Engineer: What is the starting design, and how does it sit?

Analyst: It is an 87-residue minibinder against a bacterial protein of the histidine phosphatase superfamily (branch 1). Its second helix makes most of the contacts, with the third alongside. Every structure and outcome here is computed, and none is measured.

Engineer: The target sequence is MKKILFLFVFFCSVAIYAQETTTYYLIRHAEKNRSDSNNKDPYLNLKGLNRADNWAEVLSAVKFDMVYTTGYNRTKQTAMPTAELNKLPLLLYNPGKMYDAAFKNNTKGKNILVVGHSNTTPAFVNKILGEKKYENIDDSNNANLYIVTVTKETVTSVLIKVPFKG

The starting binder is MEKIIEEILKFLETQIKNADRFGPFILQSFKEAIEDFAKSGGNPEELEETREEIFEYLPKKSSPSFKKIYRELQKFLEEILKALKKQ

The two are predicted to dock like this:
């Protein structure tokens, strides 16, 4: 009897504590096709498709709960292999309303992939941090992984570069 | 050679219409790569690079229908390469 109650209290404590930690994984979209400057919503080029698959491999040890993209082909394609691996739909966020109260509430206590652009991805990270820590990503750089951990008491980030040959 | 390229593009357009949820995204990227090759005037070096990327980039995908599309695409690209070598 005492052992059953101890296991129940321990299980409840672990569940409550896990809900208090939110982890965001933020990346820019992979390499887009640049052959037509008039195309405002290009698809990924072939290198970009391969990088999108590589993101799913790199992140495969993470159990994602939600996957967010902007409404562009390139961000959707980048997120797609990870979303398929986790059996998740693609959710949209508005770059003009990054990290608002609804987003915070929907993502609390979860593991989230967020795919954006060279300007919006670092801006999203900075908004979660409450300070300007990161600059815009250089146009040629598709390798940055931002990991942001949010608890009741702290918000921390790390930037990892993930090299990709091709 | 232009006829073979036209057939590849028609094949991809048909597969894009018939593909399930995420299939069209991948096939659109292939279609754009072949269109870029056609705009280059059929440069053999660009075709070879595109073929190598397709053969090496898209490893074993899980869907049987997607594997069938890749095999047909490989056949068309090999036909173009053979036609270019005979010129």
């Amino acid at each position: 009897m005492k052992k059953i109650l101890f296991l129940f209290v321990f299980f409840c404590s672990v569940a409550i504590y896990a809900q208090e930690t939110t982890t965001y994984y933020l990346i820019r979209h992979a390499e887009k096709n640049r052959s037509d400057s008039n195309n405002k919503d290009p698809y990924l080029n072939l290198k970009g498709l391969n990088r999108a698959d590589n993101w799913a491999e790199v992140l495969s040890a993470v159990k994602f709960d939600m996957v967010y993209t902007t409404g562009y082909n390139r961000t959707k394609q980048t997120a797609m292999p990870t979303a398929e691996l986790n059996k998740l739909p693609l959710l949209l966020y508005n770059p003009g309303k990054m990290y608002d109260a609804a987003f915070k509430n929907n993502t609390k206590g979860k593991n989230i992939l967020v795919v954006g652009h060279s300007n919006t991805t670092p801006a999203f990270v900075n908004k979660i941090l409450g300070e300007k820590k990161y600059e815009n990503i250089d146009d040629s750089n598709n390798a940055n992984l931002y990991i942001v951990t949010v608890t009741k008491e702290t918000v921390t980030s790390v930037l990892i570069k993930v090299p990709f040959k091709g | 050679m232009e006829k073979i390229i036209e057939e590849i593009l028609k094949f991809l357009e048909t597969q894009i219409k018939n593909a399930d949820r995420f299939g069209p995204f991948i096939l659109q990227s292939f279609k754009e790569a072949i269109e870029d090759f056609a705009k280059s005037g059929g440069n053999p070096e660009e075709l070879e690079e595109t073929r190598e990327e397709i053969f090496e980039y898209l490893p074993k995908k899980s869907s049987p229908s997607f594997k069938k599309i890749y095999r047909e695409l490989q056949k068309f690209l090999e036909e173009i390469l053979k036609a270019l070598k005979k010129q």

What does Q28F/Y57L do?

Analyst: It scores below the start. Binder Q28, in helix 2, rests on target Y43, and Y57, in helix 3, on target L49 and N50. Both changes remove polar groups, but the variant has no reliable pose to show which matters.

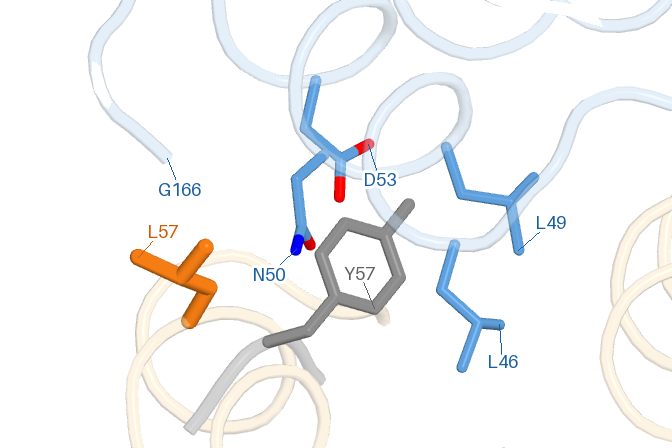
Y57L near target L46, L49 and N50, with the old side chain gray, the new one orange and target residues blue. Here and below, any dashes link polar atoms that lie close in one sampled model; a bond that most other predictions lack is treated as absent in the text.

Engineer: And I26F/I54S?

Analyst: It is predicted to weaken binding. Binder I26 touches target M80, and I54 touches target L46. Phenylalanine may crowd the first site and serine leave the second uncovered, though the new placement is uncertain.

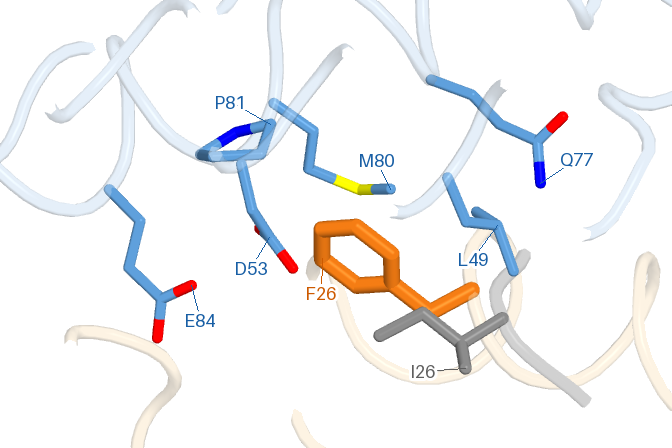
I26F near target Q77, M80 and P81.

Engineer: What about two histidines, E32H/D36H?

Analyst: That scores below the parent sequence. Both binder acids hydrogen-bond to target N33, and D36 also to target S35. Histidine rings may not reproduce that geometry, but no dependable pose confirms it.

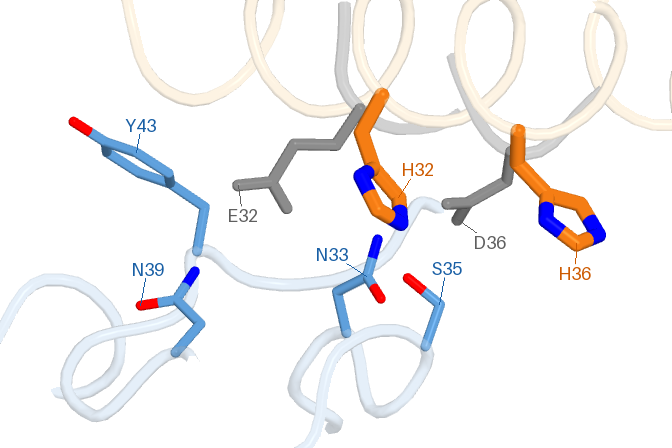
E32H/D36H laid onto the earlier pose, near target N33, S35 and Y43.

Engineer: How does F25E/E32F fare?

Analyst: It scores far below the parent sequence. Binder F25 lies against target K76, Q77 and M80. The variant cannot be placed with confidence, but plausibly suffers from a charge beside that methionine, from losing the hydrogen bond to target N33, or both.

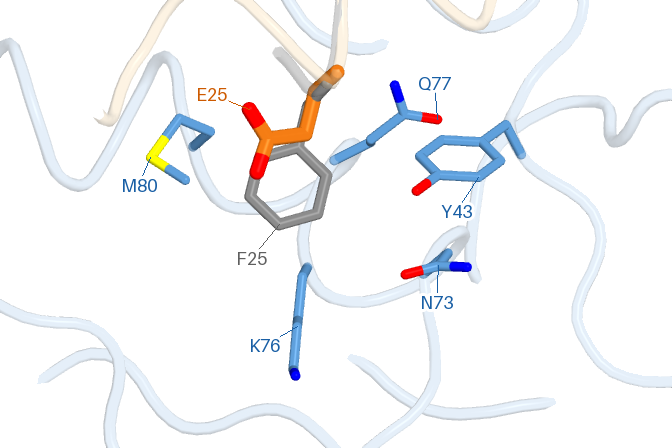
F25E near target K76, Q77 and M80.

Engineer: And F22I/I26T?

Analyst: Predicted binding weakens. Both original residues touch target M80, and binder F22 also reaches target E84 and L90. Smaller side chains probably cover this patch less well, although their contacts are unresolved.

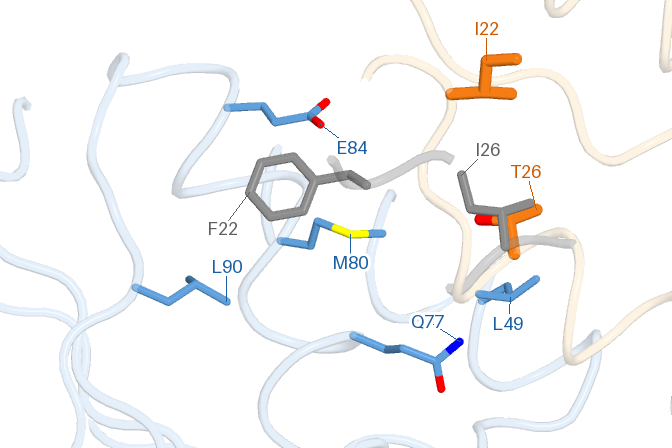
F22I/I26T laid onto the earlier pose, near target M80, E84 and L90.

Engineer: What happens with Q28L/D36S?

Analyst: It scores below the parent sequence, with no clear pose. Leucine changes the group facing target Y43, and serine may be too short to bridge target N33 and S35 as aspartate does.

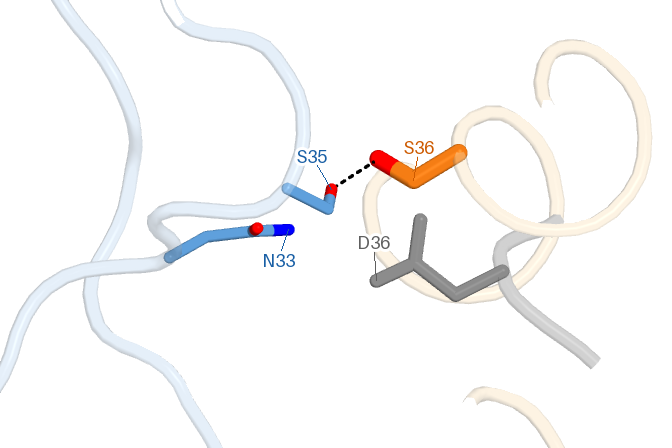
D36S near target N33 and S35.

Engineer: And S29Y/I54K?

Analyst: It is predicted to weaken binding greatly. Binder S29 hydrogen-bonds to target Q77 and the backbone of target L44, a close fit unlikely to admit tyrosine. Lysine also brings a charge toward target L46. Without a trustworthy pose, both explanations are inferences.

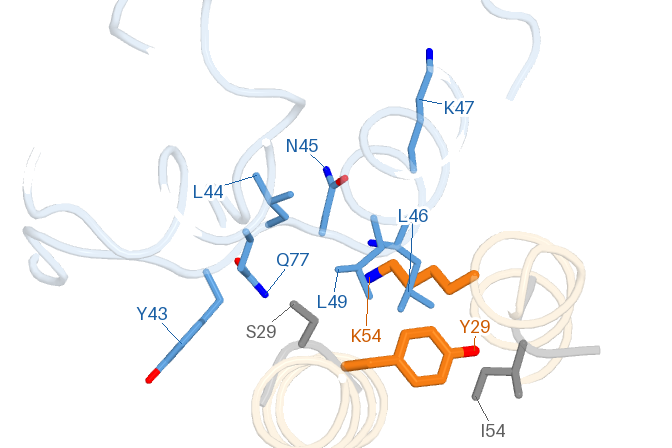
S29Y/I54K laid onto the earlier pose, near target L44, L46 and Q77.

Engineer: What about F22Y/F25L?

Analyst: It scores about level with the parent sequence and is not kept. Binder Y22 retains target M80 and L90 but loses E84. Binder L25 keeps the backbone hydrogen bond to target Q77 and trades K76 and M80 for Y43. Both positions seem to allow some variety among bulky side chains.

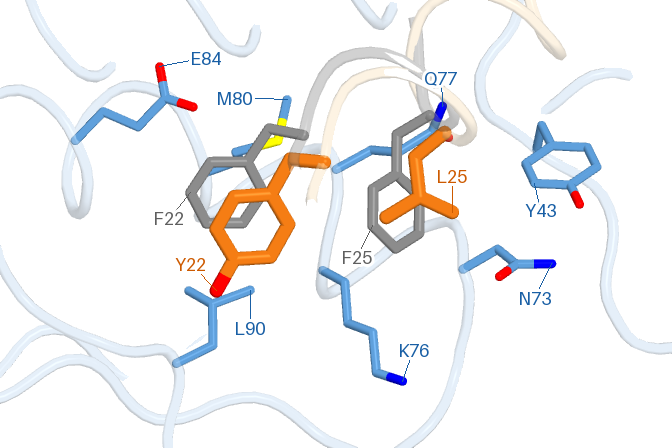
F22Y/F25L near target Y43, Q77, M80 and L90.

Engineer: And F22V/S29L?

Analyst: That scores far below the parent sequence, and its placement is unreliable. Valine offers less surface to the target's M80 patch, while leucine lacks serine's hydroxyl for bonding to target L44 and Q77. Either could contribute.

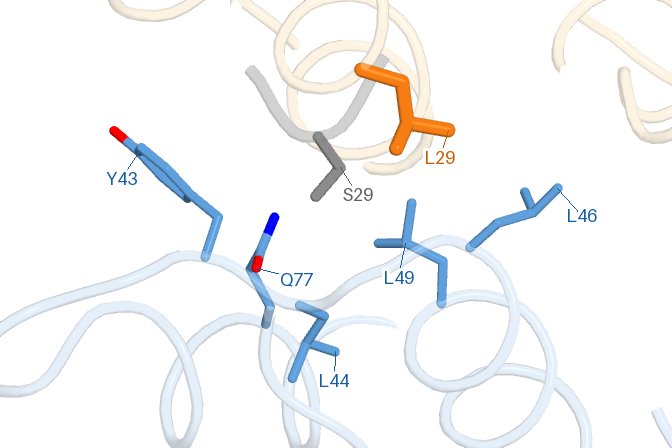
S29L near target L44, L49 and Q77.

Engineer: What does F30Q/E32P do?

Analyst: Predicted binding is much weaker. Binder F30 gives target L46 a hydrophobic partner, which glutamine would replace poorly. Proline cannot make glutamate's bond to target N33 and may distort helix 2. No firm pose separates these possibilities.

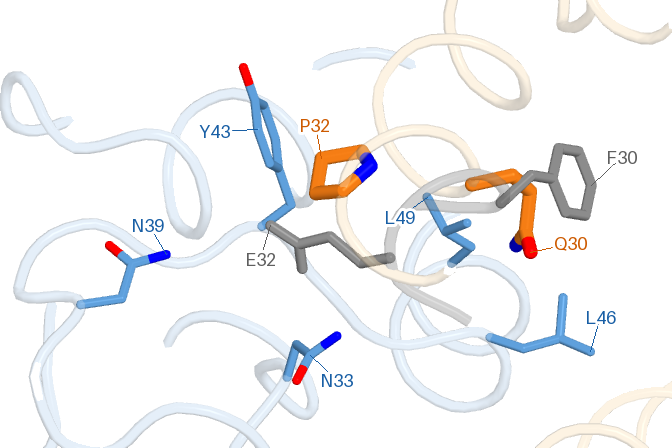
F30Q/E32P near target N33, Y43 and L46.

Engineer: And E32N/Y57I?

Analyst: It scores below the parent sequence. The shorter side chains might lose reach, asparagine toward target N33 and isoleucine toward target L49 and N50, but the arrangement is too uncertain to tell.

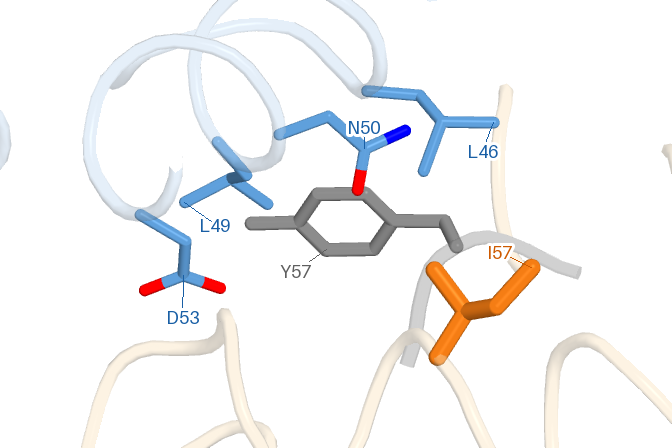
Y57I near target L49, N50 and D53.

Engineer: How about F30L/Y57D?

Analyst: It is predicted to weaken binding sharply, leaving no convincing pose. Leucine offers target L46 less surface. Aspartate would sit near the target's nonpolar L49 and acidic D53, probably an unfavorable setting.

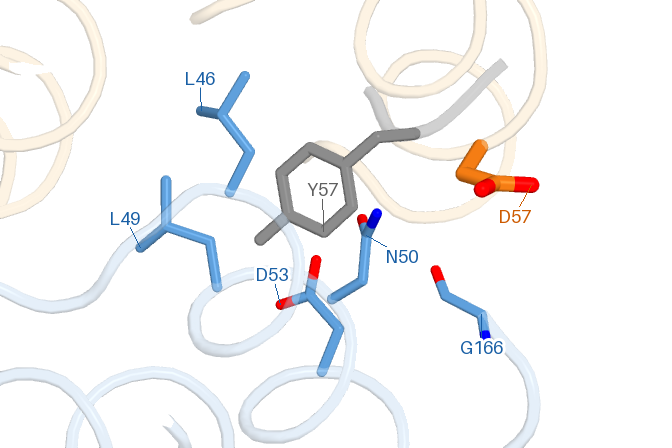
Y57D near target L49, N50 and D53.

Engineer: And E53Q/K61R?

Analyst: It scores above the parent sequence and replaces it. Binder Q53 touches target L46, as the glutamate does. In the binder's loop, K61 forms a salt bridge with target D53, whereas R61 pairs with both D53 and E84. Arginine's broad charged group may explain the gain, though neither change appears alone.

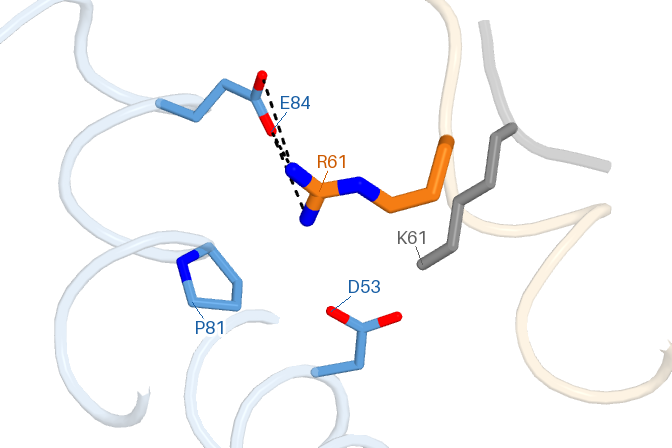
K61R near target D53, P81 and E84.

Engineer: What does F25A/Q28E do on that background?

Analyst: It is predicted to weaken binding. Binder A25 keeps the backbone bond to target Q77 but no longer reaches K76. Binder E28 still touches target Y43, while E32 loses its bond to target N33. Removing the ring's packing surface is one likely cost.

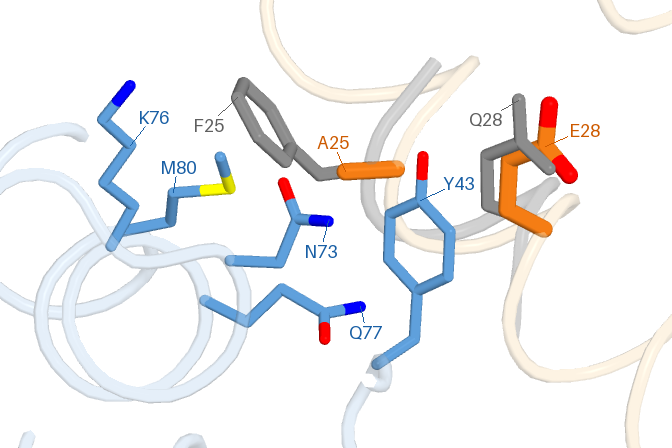
F25A/Q28E near target Y43, K76, Q77 and M80.

Engineer: And F25Y/E32N?

Analyst: It scores far above the parent sequence, and both changes carry forward. Binder Y25 keeps phenylalanine's contacts with target K76, Q77 and M80, while N32 only grazes target N33 and Y43. Elsewhere, binder R21 gains a salt bridge to target E84, Q53 hydrogen-bonds to target N50, and Y57 trades target L49 for G166. The contacts at the changed positions don't explain the gain, so a wider adjustment may contribute.

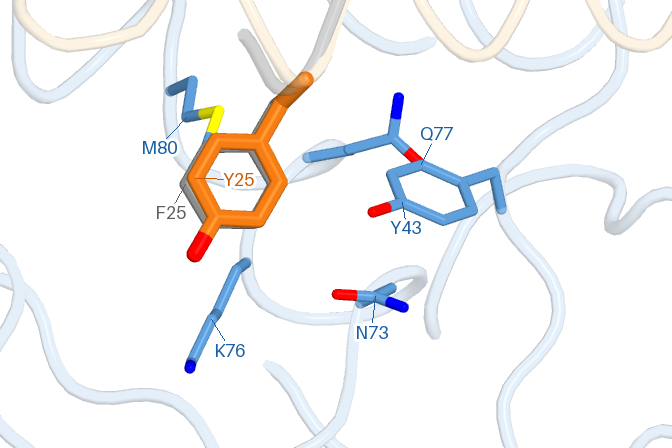
F25Y near target K76, Q77 and M80.

Engineer: What about Y57V/P59G?

Analyst: It is predicted to strengthen binding and becomes the parent sequence. Binder V57 meets target L49 instead of G166, while position 59 has no steady contact before or after. Binder Y25 gains target Y43, E56 gains target N50, and Q53's bond to N50 now involves backbone. The binder's R21 salt bridge is lost, as is its L58 contact with target L46. A smaller side chain or the removal of proline may let helix 3 settle differently.

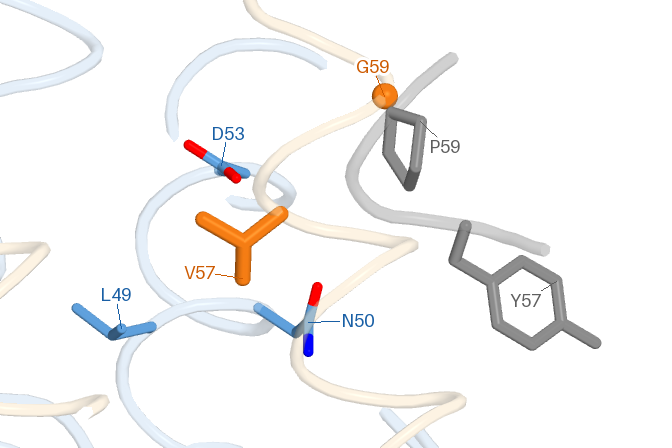
Y57V/P59G, with the old binder laid onto the new pose, near target L49, N50 and D53.

Engineer: And A33Q/K60S?

Analyst: It scores far below the parent sequence. Binder Q33 touches target L46 as alanine does, but may crowd it. Binder S60 hardly reaches target D53, where lysine offers contact and an opposite charge. The backbone bond between binder Q53 and target N50 also disappears.

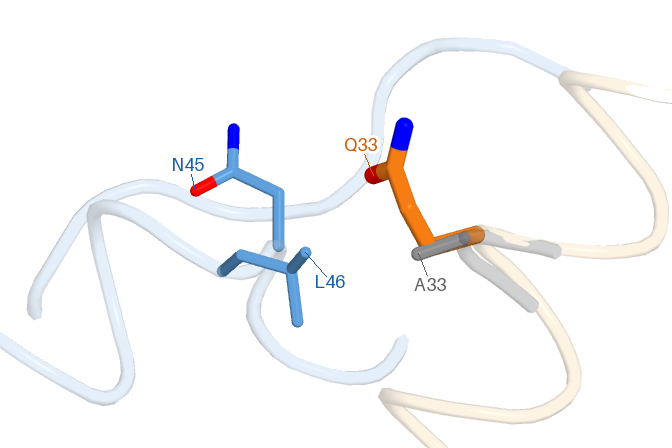
A33Q near target N45 and L46.

Engineer: Which design comes out best?

Analyst: The one carrying F25Y/E32N/E53Q/Y57V/P59G/K61R. It scores far above the start, with a confidently predicted interface. Its sequence is MEKIIEEILKFLETQIKNADRFGPYILQSFKNAIEDFAKSGGNPEELEETREQIFEVLGKRSSPSFKKIYRELQKFLEEILKALKKQ

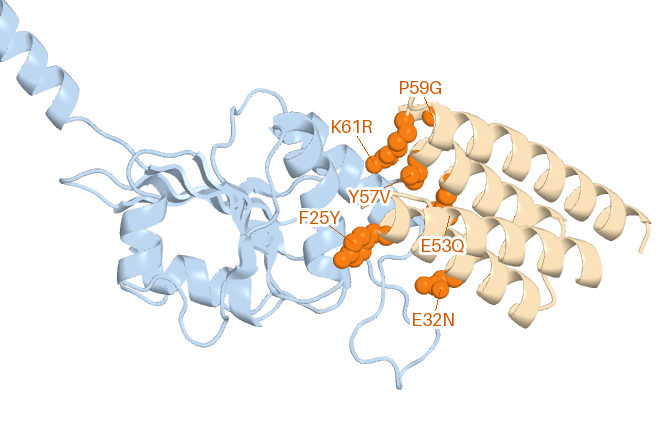
The final complex, with the target pale blue, the binder pale orange and side chains that differ from the start as orange spheres.

Engineer: So what does this target want from a binder?

Analyst: Along helix 2, the predictions favor bulky side chains, aromatic in the best design, at binder 22 and 25 over target M80. They favor serine at 29, bonding to target L44 and Q77, and aspartate at 36 for target N33 and S35. Binder F30, A33, I54 and V57 give target L46 and L49 a nonpolar cover, Q53 meets target N50, and positive residues at 60 and 61 face target D53.

They disfavor bulk at binder 29 or 33, acids at 25 or 57, polar replacements at 30 or 54, and proline at 32. Since every change comes paired with another, each single-position preference remains an inference.